# Reshaping a minibinder interface with glycine cleavage system protein H

The starting design was a helical minibinder of 93 residues. Its first two helices lay against a site made mostly of strands on the target, glycine cleavage system protein H from Lapidilactobacillus.

Target sequence: MTEQTYFWQEKMANGQIKLGLNQSAREELGQVKYAELPQVDQKLAIGDTLLAVEAQKMVQDLPTPIAGRIVATHEALTTTPELLDTDDDQENWIAIVDQD

Starting design: SNLSEEEKEIEKEIEKIQKKILDLAAIVREYLPEERKEFKKSSKKLYKILKEVEKNLKNIKKARKILKKAKKFIKKLEKKYYKKAKKKIKLLQ

Computed backbone of the complex, before any changes:
């Protein structure tokens, strides 16, 4: 049995991993009204919160699927959380993680 | 959709509960940050109850029983957190 995943993952040319909200999560959450991002340089273990959401259907902390250091976040999500509702990974990305 | 009138009514009740928990989340975040962890645990429990209502939608009698549990749960949360928030707001004024 696997836990439900909420994020797509993209390995970047420099080896870092970009994380964003996947379609299954968007369907489960409904419209996102408030999002809380991790801090740049924060180190996360598997299961730690990557994204806290207040959405139409659900208010929950969404756990990171991978461990590592946050090197960047999509800061626009703090003012425009509806970007997470789109099916465009340039808009719905959340964070970039360095696993090294 | 192809849902019966009773099934549609249950779905609307779920949506009302979802709206209530979302409204509480904003209040807790703004006025009761120390309560957020406990509130999020409660929100997760309520979400699971609502999912169980949806899984049983074809058994209206069972779905209504589970929905009653969800309605009782959200009323309890509203009483607790709105009371605490009202006190906090008065202290800030």

On binder helix 1, Q18 met target K57, while L22, A25 and R29 gathered around target E54. On helix 2, R36 and K40 paired with acidic target side chains, S43 hydrogen-bonded to the backbone of target V59, K44 rested on target Q60, and Y47 reached target E28 and M58.

The structures and binding effects here may be plausible, but all were computed rather than measured. Each trial was compared with the parent sequence, meaning the best design up to that point.

## Trial 1: L22A

Binder L22, which rested against target E54 and A55, was shortened to alanine. Predicted affinity decreased. A22 only grazed target A55 and V59, suggesting that a methyl group was too small to cover this patch.

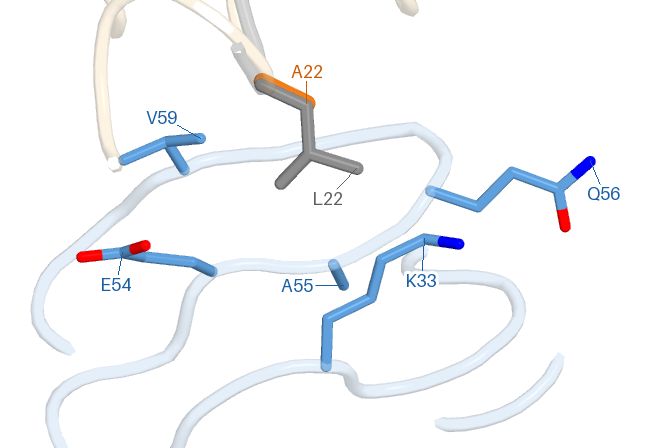
L22A, with the old side chain in gray, the new one in orange, and target K33, E54, A55, Q56 and V59 in blue. Here and below, any dashes link polar atoms that lie close in one sampled model; the text counts only contacts that most of the models share.

## Trial 2: R29M

Methionine replaced binder R29, which lay against target Y34 and formed a salt bridge with target E54. The variant was a far poorer predicted binder. It could not be placed reliably on the target. Methionine is long but uncharged, so losing the charge pairing was a likely cause.

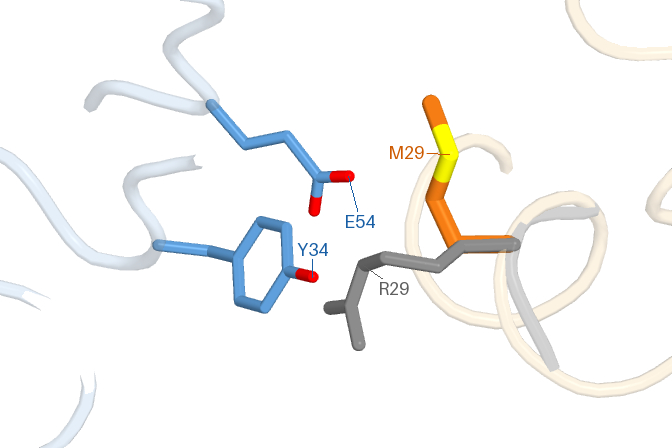
R29M laid onto the parent's pose, beside target Y34 and E54.

## Trial 3: L22V

This trial put valine in place of the leucine that covered target E54 and A55. The replacement was predicted to be neutral, and leucine stayed. V22 lightly brushed target K33, A55, Q56 and V59, perhaps supplying enough nonpolar bulk where alanine had not.

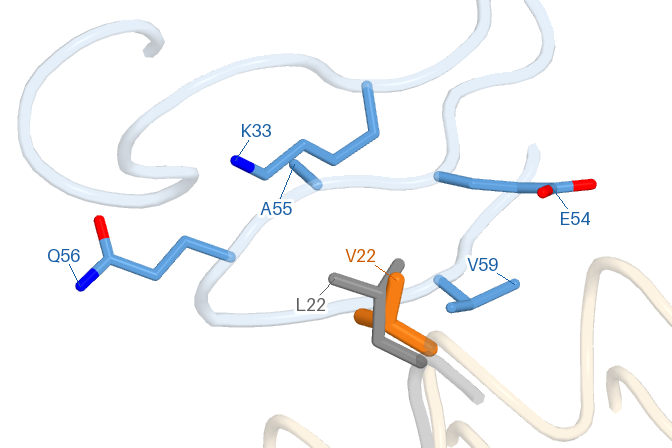
L22V near target K33, E54, A55, Q56 and V59.

## Trial 4: L22F

The same leucine, next to target E54 and A55, became phenylalanine. The modelled interaction got much weaker. F22 leaned on target K33 instead, suggesting that the rigid ring could not settle where leucine had.

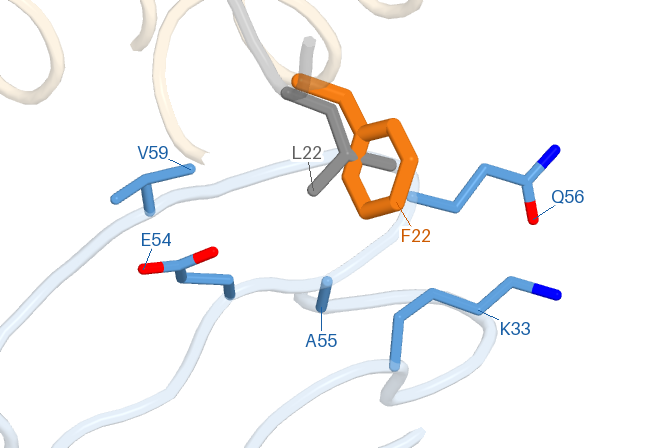
L22F near target K33, E54, A55, Q56 and V59.

## Trial 5: K40R

On helix 2, binder K40 had a salt bridge with target D61 and was changed to arginine. Predicted affinity increased, and the variant became the parent sequence.

R40 kept that bridge, added one to target E54, and lay along target V59, Q60 and D61. Binder S43 gained packing against target V59, while binder R36 lost its bridge to target E54. Arginine's longer reach and broad charged tip probably let it cover more of this acidic surface.

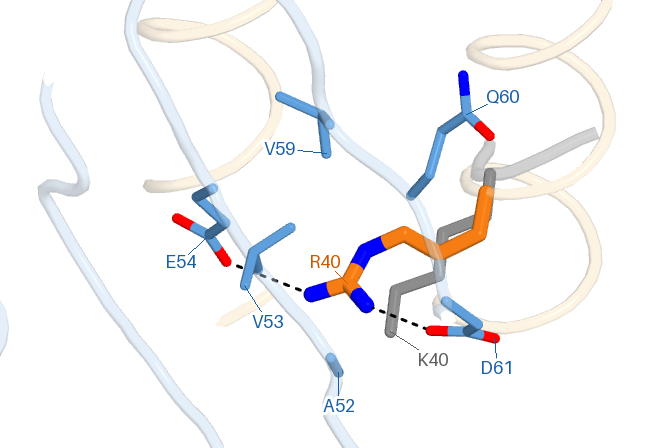
K40R with target A52, V53, E54, V59, Q60 and D61.

## Trial 6: L22F

Phenylalanine was tried in the new parent sequence, where binder L22 touched target K33, E54 and A55. It came out far behind in the prediction. F22 contacted target K33 and A55 but not E54. Packing was also lost between binder R40 and target Q60, and between binder Y47 and target E28, so the ring may have disturbed the seating of helix 2.

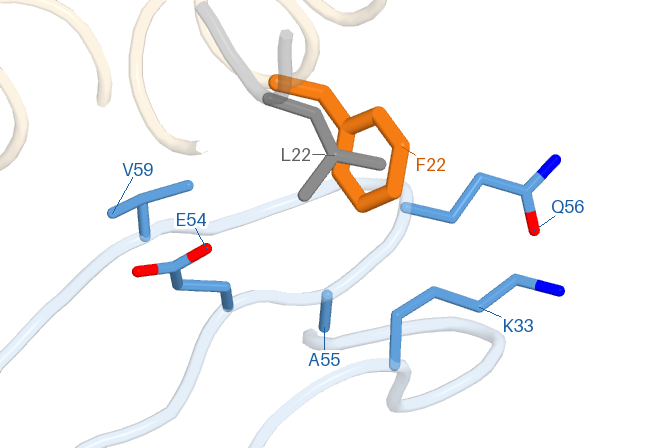
L22F in the R40 background, with target K33, E54, A55, Q56 and V59.

## Trial 7: I21M

Binder I21 on helix 1, in marginal contact with target V59, became methionine. Predicted affinity was essentially unchanged, and the replacement was not kept. M21 remained just as peripheral. Binder R36 gained a salt bridge to target D61 and binder R40 a hydrogen bond to the backbone of target Q60, but neither brought a net benefit.

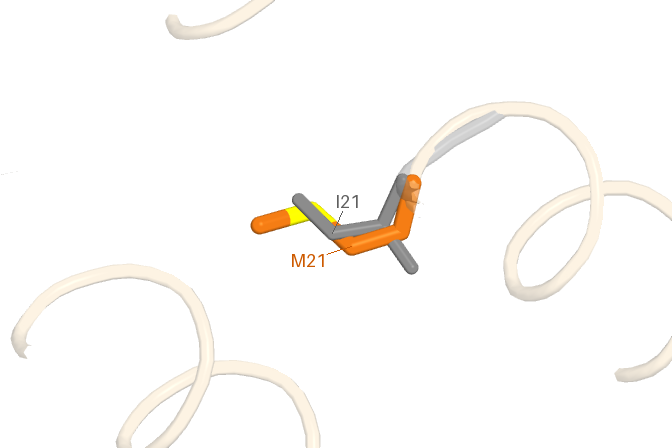
I21M, with no target residue close enough to be drawn.

## Trial 8: S4E+L22N+R40K+S43Y

Binder S4 sat in a loop without lasting target contact. L22 touched target K33, E54 and A55, R40 bridged target E54 and D61, and S43 bonded to the backbone of target V59. Replacing all four was predicted to be strongly deleterious. No dependable pose emerged. A polar residue at 22, a shorter cation at 40 and a bulky ring at 43 could each have contributed.

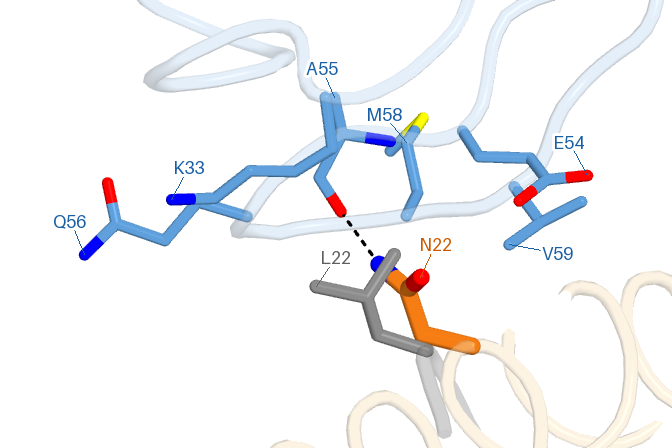
L22N from this combination, near target K33, E54, A55, Q56, M58 and V59.

## Trial 9: L22N+E35Y+K37E+S43Y

Here the replacements at binder L22 and S43, which faced target E54 and V59 respectively, came with two others on helix 2. Binder E35 had no regular partner, and K37 skimmed target T49 and D61. Predicted affinity fell sharply. The pose was again uncertain despite retaining R40. That cast suspicion on the shared L22N and S43Y, although E37 might also have repelled target D61.

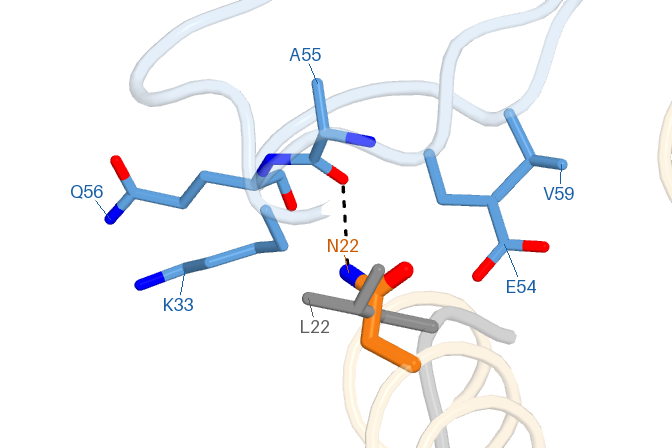
L22N from this combination, near target K33, E54, A55, Q56 and V59.

## Trial 10: L91E

Glutamate replaced binder L91, a helix 3 residue outside the interface. The variant came out level in the prediction and was not carried forward. E91 did not engage the target either, which probably explained the lack of effect.

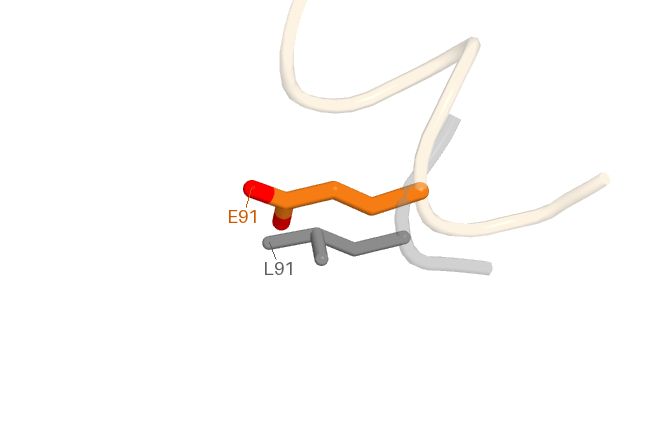
L91E, with no target residue near enough to show.

## Trial 11: R36L+F39Y+R40K+K44P

All four replacements fell on binder helix 2. R36 had paired with target E36, F39 had grazed target V59, R40 had bridged target E54 and D61, and K44 had rested on target Q60. The modelled interaction became much weaker.

The binder shifted, and of the new residues only K40 held a steady contact, with target D61. Binder Y47 also lost its hydrogen bond to target E28. Proline may have distorted the helix, though its effect was not isolated.

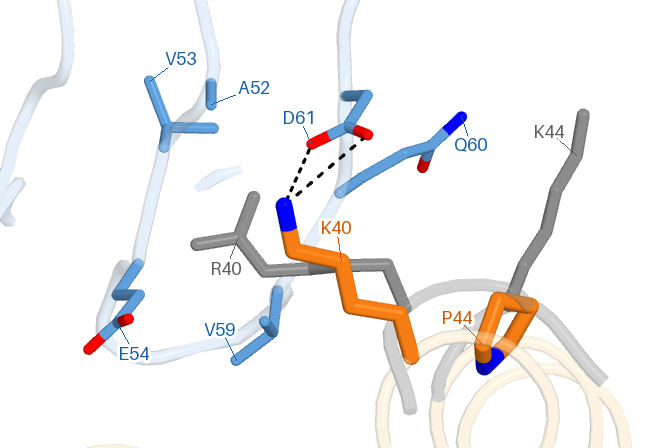
R40K and K44P with target A52, V53, E54, V59, Q60 and D61.

## Trial 12: R36K+S43A+L50H+F73L

This set changed binder R36, paired with target E36, and S43, bonded to target V59, along with the noncontacting L50 and F73 on helices 2 and 3. The result was a poorer predicted binder.

K36 preserved the salt bridge, while A43 touched target V59 without the hydrogen bond. Binder R40 switched a bridge from target E54 to E36, and binder L22 and A25 lost contact with target K33 and V59, respectively. The missing bond or altered packing within the binder could have loosened the fit.

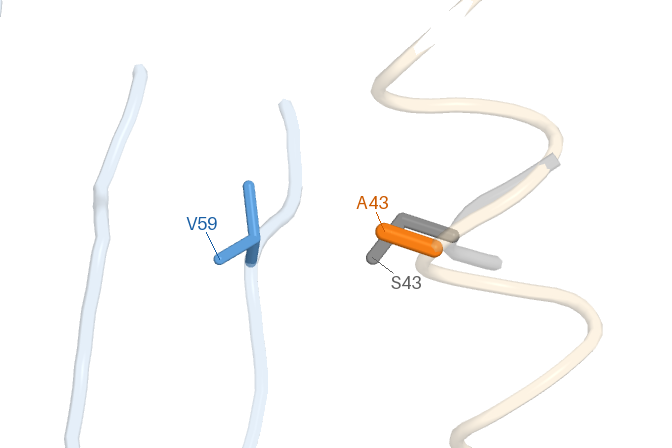
S43A beside target V59.

## Trial 13: L22F+R29K+R36Q+R40W

Binder L22, lying on target K33, E54 and A55, was replaced together with three arginines that between them bridged target E36, E54 and D61. The combination came out far behind in the prediction. It had no well-defined placement. Phenylalanine had already been unfavorable alone, and removing positive charge opposite an acidic surface probably added to the cost.

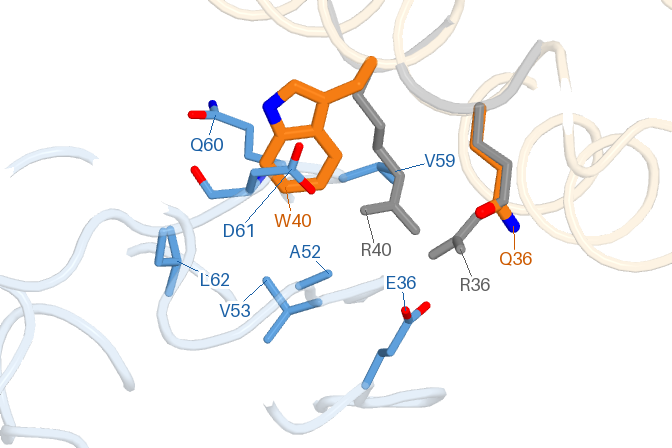
R40W and R36Q laid onto the parent's pose, near target E36, A52, V59, Q60 and D61.

## Trial 14: K20Q+R36A+S43G+Y47H

Binder K20 on helix 1 had no stable partner, R36 paired with target E36, and S43 bonded to target V59. Y47 lay against target M58 and hydrogen-bonded to target E28. Together the replacements were predicted to be beneficial, and all four entered the parent sequence.

H47 preserved tyrosine's contacts with a smaller ring. Q20 and A36 made no lasting contact, and G43 only brushed target V59. Elsewhere, binder F39 settled onto target V59, binder K51 paired with target E28, and binder R40 reached target A52 while giving up its bridge to target E54. Smaller side chains may have let helix 2 sit more snugly, offsetting the lost polar bonds, but no single replacement could be credited.

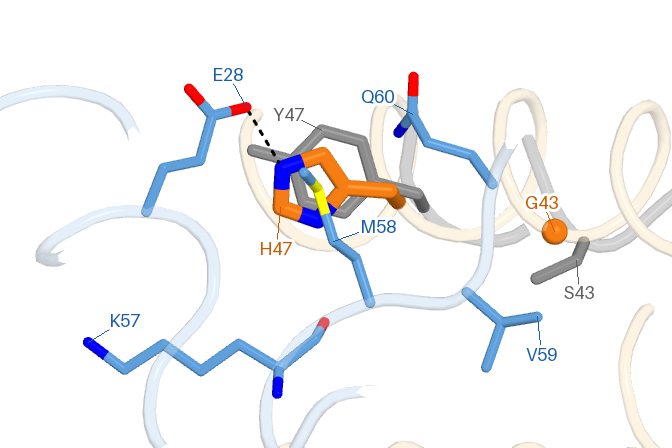
Y47H and S43G with target E28, K57, M58, V59 and Q60.

## Trial 15: A25L

Binder A25, tucked against target E54 and V59, was enlarged to leucine. Predicted affinity decreased steeply. L25 kept both partners, but its neighbors rearranged. Some contacts appeared, including binder R40's bridge to target E54, while binder L22, F39 and R40 lost packing against target K33, V59 and D61, respectively. Leucine probably acted as a wedge in a space suited to alanine.

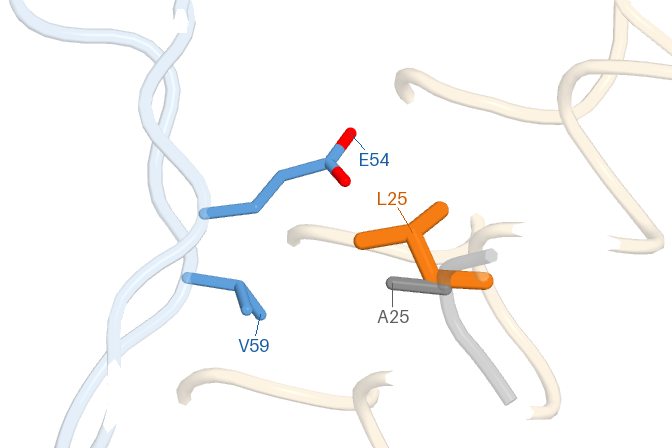
A25L beside target E54 and V59.

## Trial 16: R40T+G43N+K44M+H47E

Along binder helix 2, R40 had covered target A52 and V59 through D61, and G43 had skimmed target V59. K44 had met target Q60, and H47 target E28 and M58. Changing them together gave a far poorer predicted binder.

N43 and E47 both hydrogen-bonded to the backbone of target V59. However, T40 made only glancing contacts, M44 had no steady partner, and binder F39 came off target V59. The new bonds apparently could not repay these losses, which included R40's bridge to target D61 and H47's bond to target E28.

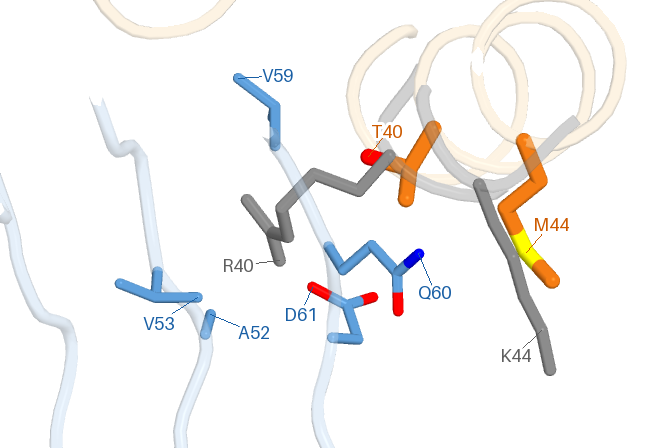
R40T and K44M with target A52, V53, V59, Q60 and D61.

## Trial 17: Q18E+L22F+A25H+F39W

Binder Q18 had rested on target K57, while L22, A25 and F39 together covered target K33, E54, A55 and V59. Their replacement was predicted to be highly deleterious. The variant lacked a trustworthy pose. Crowding was a reasonable explanation, since larger residues at 22 and 25 had each fared badly alone.

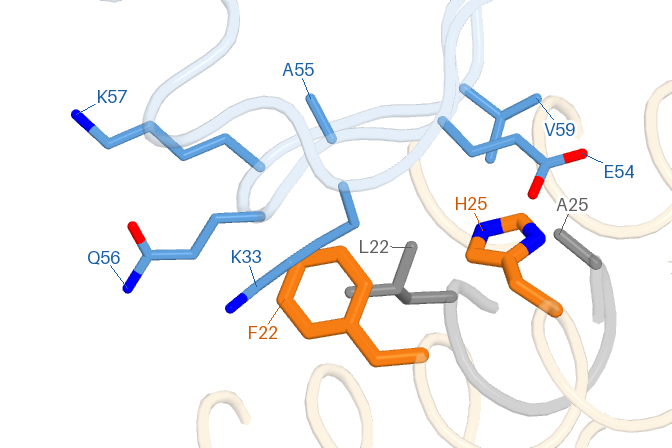
L22F and A25H with target K33, E54, A55, Q56, K57 and V59.

## Trial 18: R29K

Lysine replaced binder R29, which lay against target Y34 and E54 and formed a salt bridge with the latter. The modelled interaction got weaker. K29 kept the bridge and the contact with target Y34, but no longer packed against target E54. Taken with R29M, this suggested that both the charge and the shape of arginine mattered.

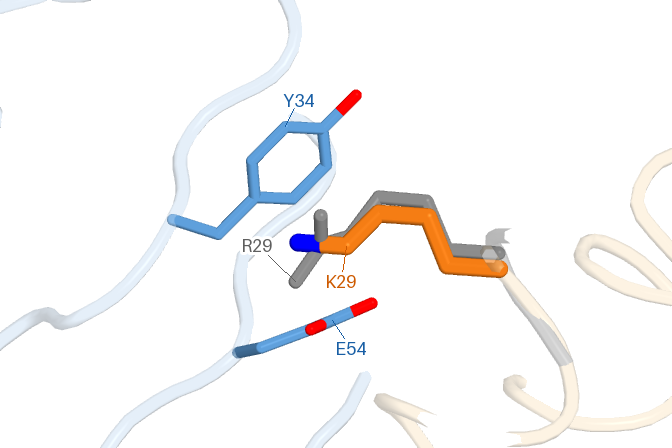
R29K beside target Y34 and E54.

## Trial 19: L22G+R40K+K75R+A85F

Binder L22 had covered target K33, E54 and A55, and R40 had spanned target A52 and V59 through D61. K75 and A85 on helix 3 were outside the interface. Predicted affinity dropped greatly with these replacements.

G22 scarcely reached target V59, K40 held only target D61, and binder F39 lost its packing against target V59. R75 and F85 still did not engage the target, so reduced coverage at 22 and 40 was the likeliest cause.

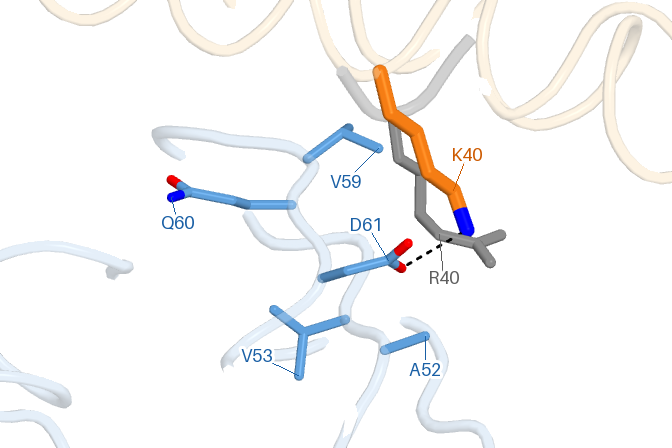
R40K with target A52, V53, V59, Q60 and D61.

## The resulting design and what this target wants

The best design came from trial 14 and carried K20Q+R36A+K40R+S43G+Y47H. It was a far better predicted binder than the start. Its confidently modelled interface also included binder K37, with a hydrogen bond to target T49 and a salt bridge to target D61.

Final sequence: SNLSEEEKEIEKEIEKIQKQILDLAAIVREYLPEEAKEFRKSGKKLHKILKEVEKNLKNIKKARKILKKAKKFIKKLEKKYYKKAKKKIKLLQ

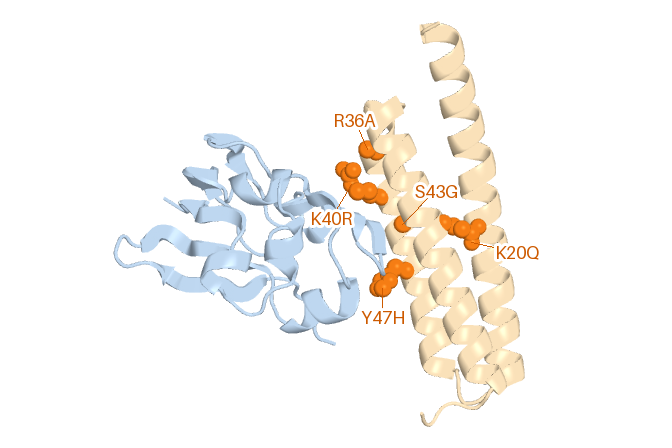
The whole final complex, with the target in pale blue, the binder in pale orange and the side chains that differ from the start as orange spheres.

The predictions favored arginine at binder positions 29 and 40, where it combined packing with salt bridges to target E54 and D61. Lysine was poorer at both. They also favored a medium aliphatic residue at 22, either leucine or valine, and a small one at 25.

On binder helix 2, the preferred arrangement had F39 against target V59, K44 against target Q60, a hydrogen-bonding ring at 47 beside target E28 and M58, and K51 paired with target E28. A36, G43 and H47 were supported only as a group, together with Q20.

The predictions argued against an aromatic or very small residue at binder position 22, added bulk at 25, and loss of charge at 29. Tyrosine at 43, proline at 44 and uncharged residues at 40 also looked risky, though they appeared only in combinations.